Designing an antibody Fv against FeoA

The starting design pairs a heavy-chain and a light-chain variable domain, and it has no reliably predicted position on its target, the Fe2+ transport system protein FeoA from Azospirillaceae. All structures and binding effects described here come from computer prediction, not from laboratory experiments.

Target sequence: MKLSTLRRGQQARIHQINASDSLTRKLLEMGLEEGMDVTLLHEGPIARDPIAIRIAGDRVIALRRRDADAIHLSPLS

Starting design: VH: QVQLVESGGGVVQPGRSLRLSCAASGFTFSLYSMHWVRQAPGKGLEWVALIDHDGEDKYYSDSVKGRFTISRDNSKNTLYLQLKSLRPDDTAVYYCVGEGFPIEGEEFNHWGQGTLVTVSS VL: DIQMTQSPSSLSASIGDRVTITCRASRHIENFLNWYQHKPGRAPKLLIYEASSLQAGVPSRFSGSGSGTDFTFTISSLQPEDFATYYCQQLYSYPLAFGGGTKVDIK

Co-folded model of the target and the binder:
């Protein structure tokens, strides 16, 4: 499933980032890597954008849904 | 501690331009969408424009599309609204608004005090 | 574009009254609806978000309900500080839109 479809409070693992070179670099600079656990904290109150996610235990970052579409998830357990 | 302070309002003639600024502090500006909302004298609130957290997407009401430009500089924690081809019905108090995901269980929603733009001959 | 029809446009009420305001959306907006209080000379204040969630620091006499197209805002027992204009706003899709407002006056 894609990160853009994750529901509030749901946790999953980043399985694959399938993005252009520029978006991949942007995501890596924000600290997103394959194998990380991610939790959706909140969808933005305006048109469901941007989303707020927790990564690496306690970092919070914002992504727009169209960038999150490039991030494929696997379930935990 | 969240503060949004608008500036740049004033009295201008129709057809002229103004640039409004909104200085933000007390939060991580680059995580939040920012928008402008205005209220004309004796009228209700009207949404004007929004810019997303990183400045790549911009949205406008039909009443200002093609005349107003929203922008932001995340390195300066500042939101801008460029008002061109001003008309008398653009007369309003313009509010800077920050909106996004919650802090400690409350929705992030903060408004500045507004800046008055008066367009008259 | 989504249009928000807010009613009534004004009302008069006494302290202690129950006040009810409605908004209807021209299309389904899920729960992406906020309610604001606006007093002259002040910035608008968010009271209710996601149709029914009470903003922190807002008194519990304020409530919201509804989803989809029909939304209701209620003040259970009107207080002197509640005389203001109230607005709904849809945040589901661009362009964003406020309702026309409801002015709540003392009787």
């Amino acid at each position: 499933m894609k990160l853009s479809t994750l529901r509030r409070g749901q946790q999953a693992r980043i399985h694959q980032i399938n993005a252009s070179d520029s978006l991949t670099r942007k995501l890596l600079e924000m600290g997103l890597e394959e194998g990380m656990d991610v939790t959706l904290l909140h969808e933005g109150p305006i048109a469901r954008d941007p989303i707020a996610i927790r990564i690496a235990g306690d970092r919070v970052i914002a992504l727009r849904r169209r960038d999150a579409d490039a991030i494929h998830l696997s379930p935990l357990s | 501690q969240v503060q949004l302070v608008e500036s740049g309002g004033g009295v201008v003639q129709p057809g002229r331009s103004l640039r409004l600024s909104c200085a933000a502090s007390g939060f991580t500006f680059s995580l939040y969408s920012m928008h402008w909302v205005r209220q004309a004298p004796g009228k209700g609130l009207e949404w004007v424009a929004l810019i997303d957290h990183d400045g790549e997407d911009k949205y406008y009401s039909d009443s200002v599309k093609g005349r107003f430009t929203i922008s932001r500089d995340n390195s300066k924690n500042t939101l801008y609204l460029q008002l061109k081809s001003l008309r008398p019905d653009d007369t309003a108090v313009y509010y800077c608004v920050g909106e996004g995901f919650p802090i400690e269980g409350e929705e992030f929603n903060h408004w500045g005090q507004g800046t008055l733009v008066t367009v008259s001959s | 574009d989504i249009q928000m029809t807010q009613s009534p446009s004004s009302l008069s009420a006494s302290i202690g009254d129950r006040v009810t305001i409605t908004c209807r959306a021209s299309r389904h907006i899920e729960n992406f609806l906020n309610w604001y209080q606006h007093k002259p000379g002040r910035a608008p204040k968010l009271l209710i978000y996601e149709a029914s969630s009470l903003q922190a620091g807002v008194p519990s006499r304020f409530s919201g309900s509804g989803s989809g197209t029909d939304f209701t805002f209620t003040i259970s027992s009107l207080q002197p500080e509640d005389f203001a204009t109230y607005y709904c706003q849809q945040l589901y899709s661009y362009p964003l839109a406020f309702g026309g407002g409801t002015k709540v006056d003392i009787k």

Residues are numbered sequentially along each chain. Each candidate is made from the current lead, initially the starting design, and compared with it.

Candidate 1. Problem: What does light-chain L91V/L96E do in CDR-L3? Solution: Predicted affinity decreases. One leucine shrinks and the other becomes an acid, but neither design docks reliably, so contacts cannot explain the loss.

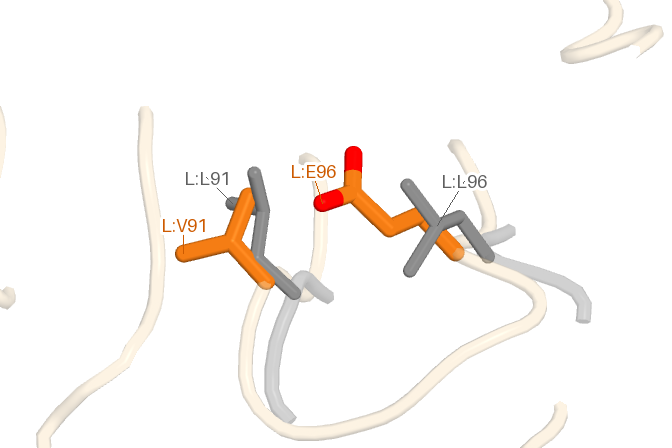
Light-chain L91V/L96E, with no target residue near enough to draw; close-ups show old side chains in gray, new ones in orange and target residues in blue. Each close-up shows one of several predicted models, with close polar atoms joined by dashes; the text counts only contacts that most of the models share.

Candidate 2. Problem: How does heavy-chain E107P in CDR-H3 fare? Solution: Predicted affinity is about the same. Proline removes a charge and restricts the backbone, yet the binding position remains uncertain. The current lead stays.

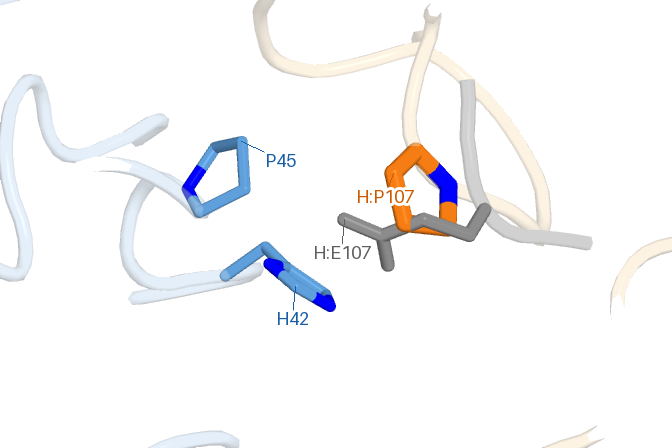
Heavy-chain E107P with target H42 and P45.

Candidate 3. Problem: What follows from heavy-chain D54Q/D57Q in CDR-H2? Solution: The pair decreases predicted affinity. Neutral amides replace two acids, so negative charge may be useful here, though there is no dependable complex to confirm it.

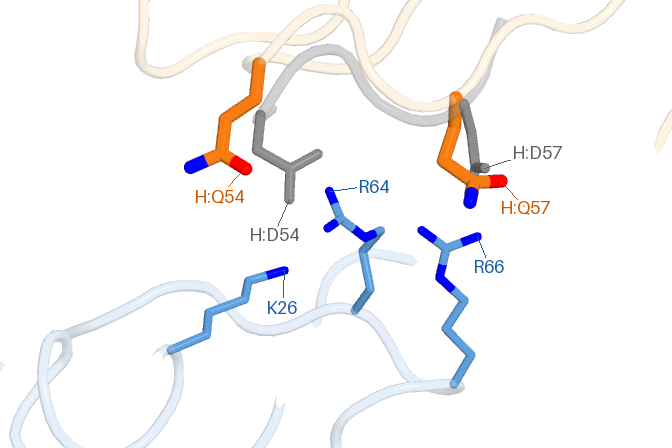
Heavy-chain D54Q/D57Q with target K26, R64 and R66.

Candidate 4. Problem: What is the effect of light-chain L91F in CDR-L3? Solution: Predicted affinity decreases with the larger, aromatic side chain. Docking is still unresolved, leaving the cause unknown.

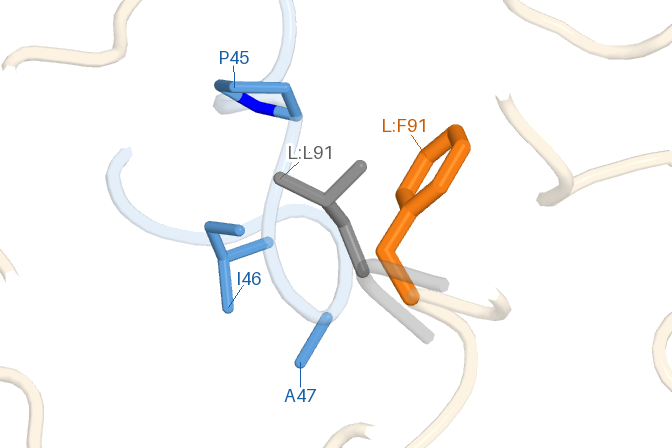
Light-chain L91F with target P45, I46 and A47.

Candidate 5. Problem: What does heavy-chain H53D bring to CDR-H2? Solution: There is little change in predicted affinity. Another acid in this loop does not settle the Fv on the target, and the mutation is set aside.

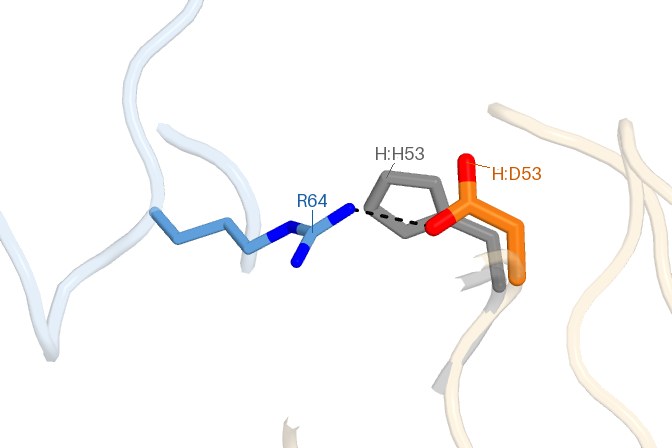
Heavy-chain H53D with target R64.

Candidate 6. Problem: What happens with heavy-chain L31E/E56L? Solution: Predicted affinity decreases. CDR-H1 trades a hydrophobic side chain for an acid while CDR-H2 does the reverse. Without a trustworthy pose, neither change can be singled out.

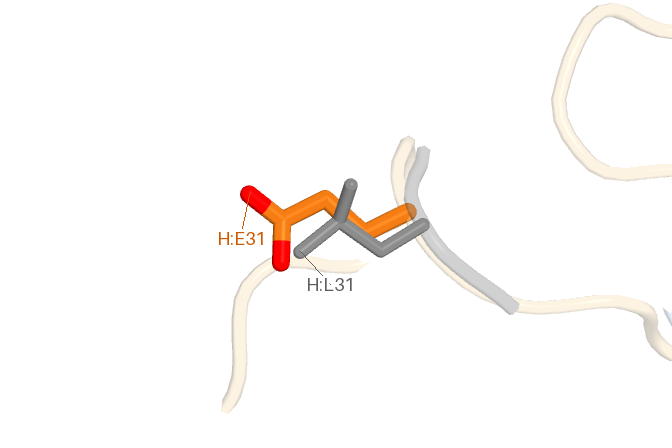
Heavy-chain L31E/E56L, with no target residue near enough to draw.

Candidate 7. Problem: How does heavy-chain L50R/D57Q compare? Solution: Here predicted affinity decreases. Both mutations make CDR-H2 less negative, but placement is too uncertain to link that to any contact. The starting design remains the current lead.

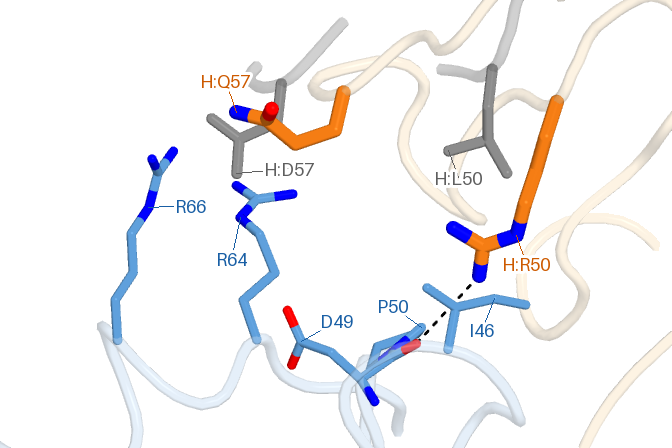
Heavy-chain L50R/D57Q with target I46, D49, P50, R64 and R66.

Candidate 8. Problem: What does light-chain Y94H do in CDR-L3? Solution: Predicted affinity increases, and this becomes the current lead. The Fv now takes a defined position, with the histidine just grazing target I46. So faint a contact hardly explains the gain; the smaller ring may let neighboring residues settle against the target.

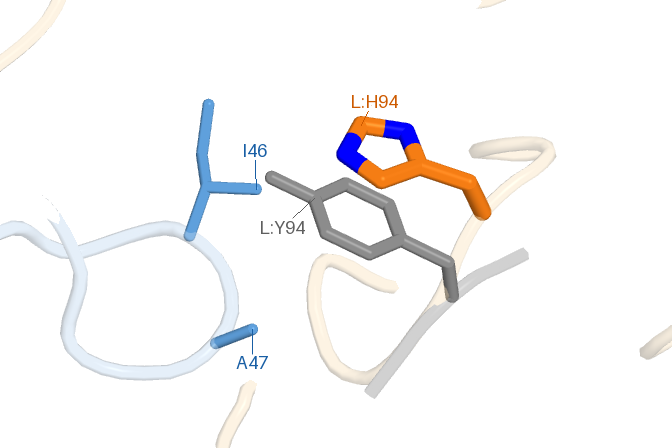
Light-chain Y94H with target I46 and A47.

Candidate 9. Problem: What comes of light-chain N31D in CDR-L1? Solution: The mutation decreases predicted affinity and is dropped. The asparagine has no consistent target contact, yet with aspartate the pose becomes uncertain again. The contacts offer no reason.

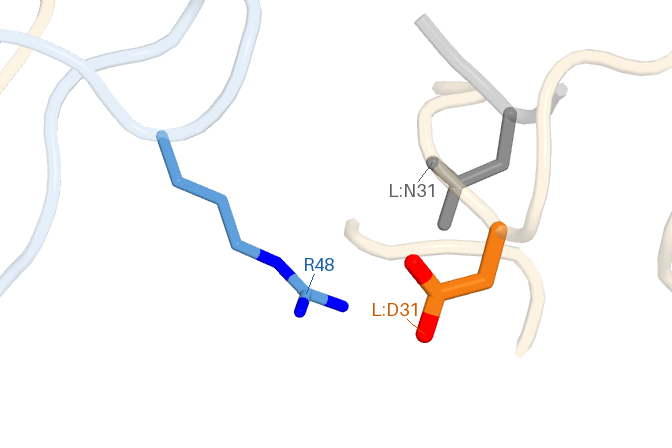
Light-chain N31D with target R48.

Candidate 10. Problem: How does heavy-chain H53F/P102Y, spanning CDR-H2 and CDR-H3, perform? Solution: Predicted affinity stays roughly level, and the current lead stands. Phenylalanine keeps the histidine's packing against target P50, A62 and L63 but loses R64. The proline rests on target H42, whereas the tyrosine finds no lasting partner. Their separate effects are unknown.

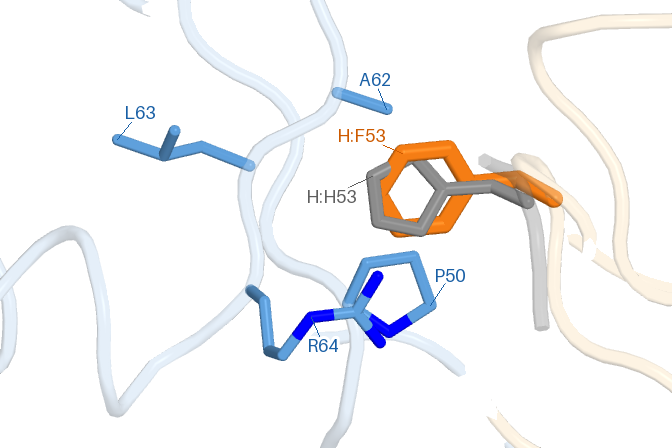
Heavy-chain H53F with target P50, A62, L63 and R64.

Candidate 11. Problem: What results from heavy-chain L31E/L50I? Solution: Predicted affinity decreases sharply. In the current lead, heavy-chain L31 lies against target V60, I61 and A62, while heavy-chain L50 brushes target I46. The mutant no longer docks reliably. Glutamate probably suits that hydrophobic strand poorly, although the isoleucine may share the blame.

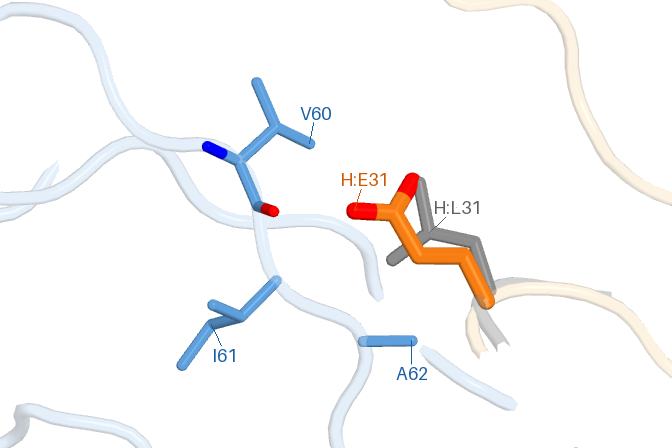
Heavy-chain L31E, laid onto the earlier pose, with target V60, I61 and A62.

Candidate 12. Problem: What happens when heavy-chain F108P joins light-chain F32L? Solution: Predicted affinity increases greatly, and both mutations carry forward. In CDR-L1, leucine keeps the phenylalanine's contact with target A47 and R48 but gives up P45. Heavy-chain position 108 has no stable target contact before or after. Elsewhere in CDR-H3, however, heavy-chain E99 gains packing on target I46, and heavy-chain F101 on target G44 and P50. The pair may help CDR-H3 seat against this target loop, though neither mutation is tested alone.

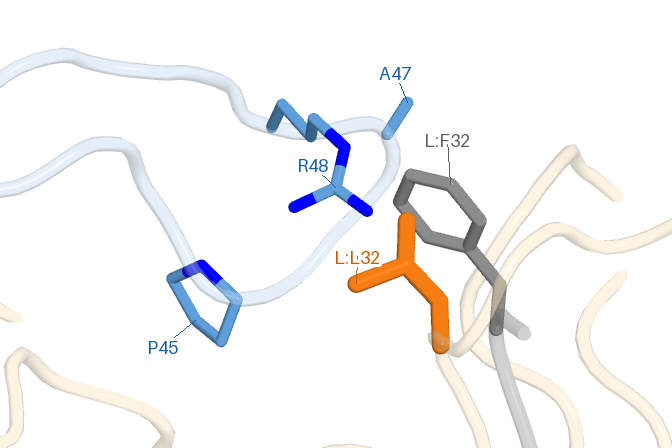
Light-chain F32L with target P45, A47 and R48.

Candidate 13. Problem: What does heavy-chain D52W do together with light-chain N31D? Solution: The combination increases predicted affinity and becomes the current lead. In CDR-H2, the aspartate's salt bridge to target R64 gives way to broad tryptophan packing on target I46, D49, P50 and R64. Heavy-chain D54 and E56 also lose their salt bridges to that arginine. Meanwhile, light-chain position 31, which by now hydrogen-bonds to target R48, forms a salt bridge with it instead. Either change could contribute; N31D alone decreases predicted affinity in candidate 9, so its value may depend on its surroundings.

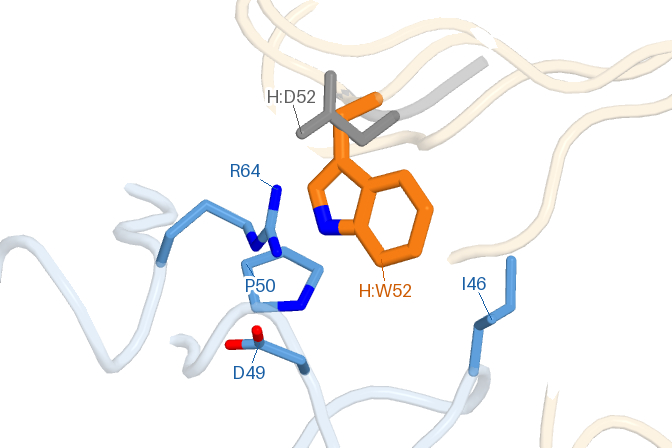
Heavy-chain D52W with target I46, D49, P50 and R64.

Candidate 14. Problem: What is the effect of heavy-chain D54E in CDR-H2? Solution: A large decrease in predicted affinity follows. Both acids form a salt bridge with target K26 and sit near the like charge of target D67. Around them, heavy-chain E56 trades target K26 for R64, heavy-chain L31 loses target V60, and heavy-chain H53 loses target L63. The extra methylene seems to disturb the neighboring fit. Aspartate stays.

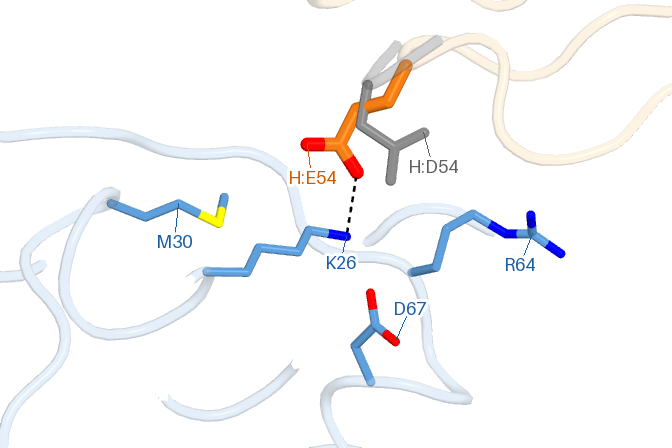
Heavy-chain D54E with target K26, M30, R64 and D67.

Candidate 15. Problem: How does heavy-chain P102Y fare alone? Solution: Predicted affinity decreases steeply, so proline stays. The tyrosine leaves target H42, packs on target P45 and makes a backbone-to-backbone hydrogen bond with target E43. Light-chain E50 gains a salt bridge to target R48, but heavy-chain L31, H53 and I103 lose packing on target V60, L63 and L41, respectively. Those losses may outweigh the gains. Candidate 10 tolerates this tyrosine alongside heavy-chain H53F in an earlier design, so the cost appears to depend on context.

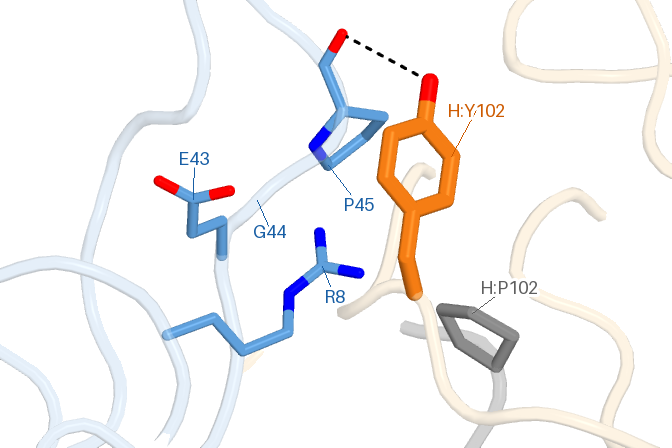
Heavy-chain P102Y with target R8, E43, G44 and P45.

Candidate 16. Problem: What does heavy-chain W52K/D57Y do in CDR-H2? Solution: Together they decrease predicted affinity markedly. Lysine replaces the tryptophan's broad packing with a salt bridge to target D49. Tyrosine packs on target R64 and R66 and hydrogen-bonds to R66, but lacks the aspartate's salt bridges to both. Heavy-chain E56 also loses its bridge to target R66, while heavy-chain D54 regains one to target R64. The new interactions apparently fail to compensate, and the current lead stays.

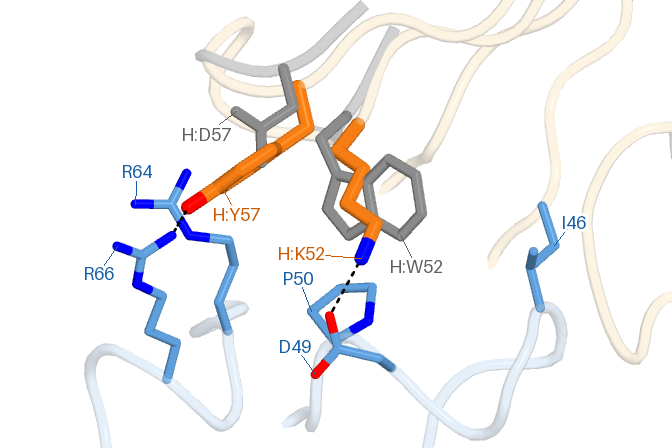
Heavy-chain W52K/D57Y with target I46, D49, P50, R64 and R66.

The best design overall is candidate 13, carrying heavy-chain D52W/F108P and light-chain N31D/F32L/Y94H. Its interface is confidently modelled, and its predicted affinity is far above that of the starting design.

Final design: VH: QVQLVESGGGVVQPGRSLRLSCAASGFTFSLYSMHWVRQAPGKGLEWVALIWHDGEDKYYSDSVKGRFTISRDNSKNTLYLQLKSLRPDDTAVYYCVGEGFPIEGEEPNHWGQGTLVTVSS VL: DIQMTQSPSSLSASIGDRVTITCRASRHIEDLLNWYQHKPGRAPKLLIYEASSLQAGVPSRFSGSGSGTDFTFTISSLQPEDFATYYCQQLYSHPLAFGGGTKVDIK

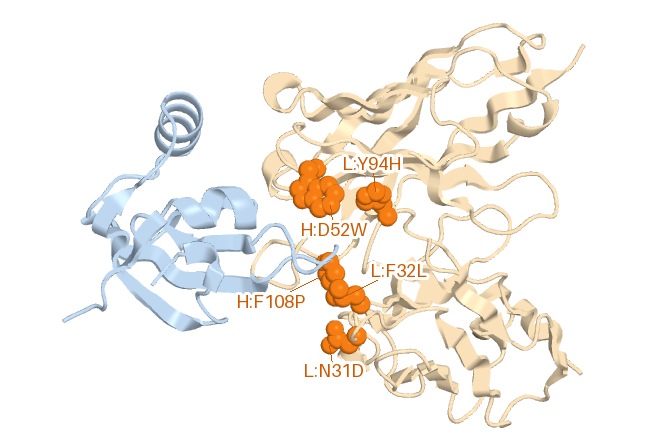
The final complex, with the target in pale blue, the binder in pale orange and side chains that differ from the start as orange spheres.

For this target, the predictions favor hydrophobic and aromatic packing flanked by acids. Heavy-chain F101 spreads across target H42 to G44, P50 to A52 and A62, with heavy-chain P102 and I103 beside it at target H42. Heavy-chain L31 covers the target's V60 to A62 strand, and heavy-chain H53 adds packing and a hydrogen bond to the backbone of target A62. Heavy-chain W52 and L50, with light-chain L91 and L96, surround target I46, while light-chain L32 lies against target A47 and R48.

The target's basic residues pair with carboxylates: K26 with heavy-chain D54 and E56, R66 with heavy-chain E56 and D57, R64 with heavy-chain D57, and R48 with light-chain E30 and D31. The predictions also favor histidine over tyrosine at light-chain 94 and, as a pair, heavy-chain P108 with light-chain L32, although positions 94 and 108 make little or no direct contact.

In the final design, they argue against lengthening heavy-chain D54 or putting tyrosine at heavy-chain 102. Evidence from combined mutations also discourages placing an acid at heavy-chain 31, replacing the heavy-chain W52 ring with lysine, or neutralizing the CDR-H2 acids.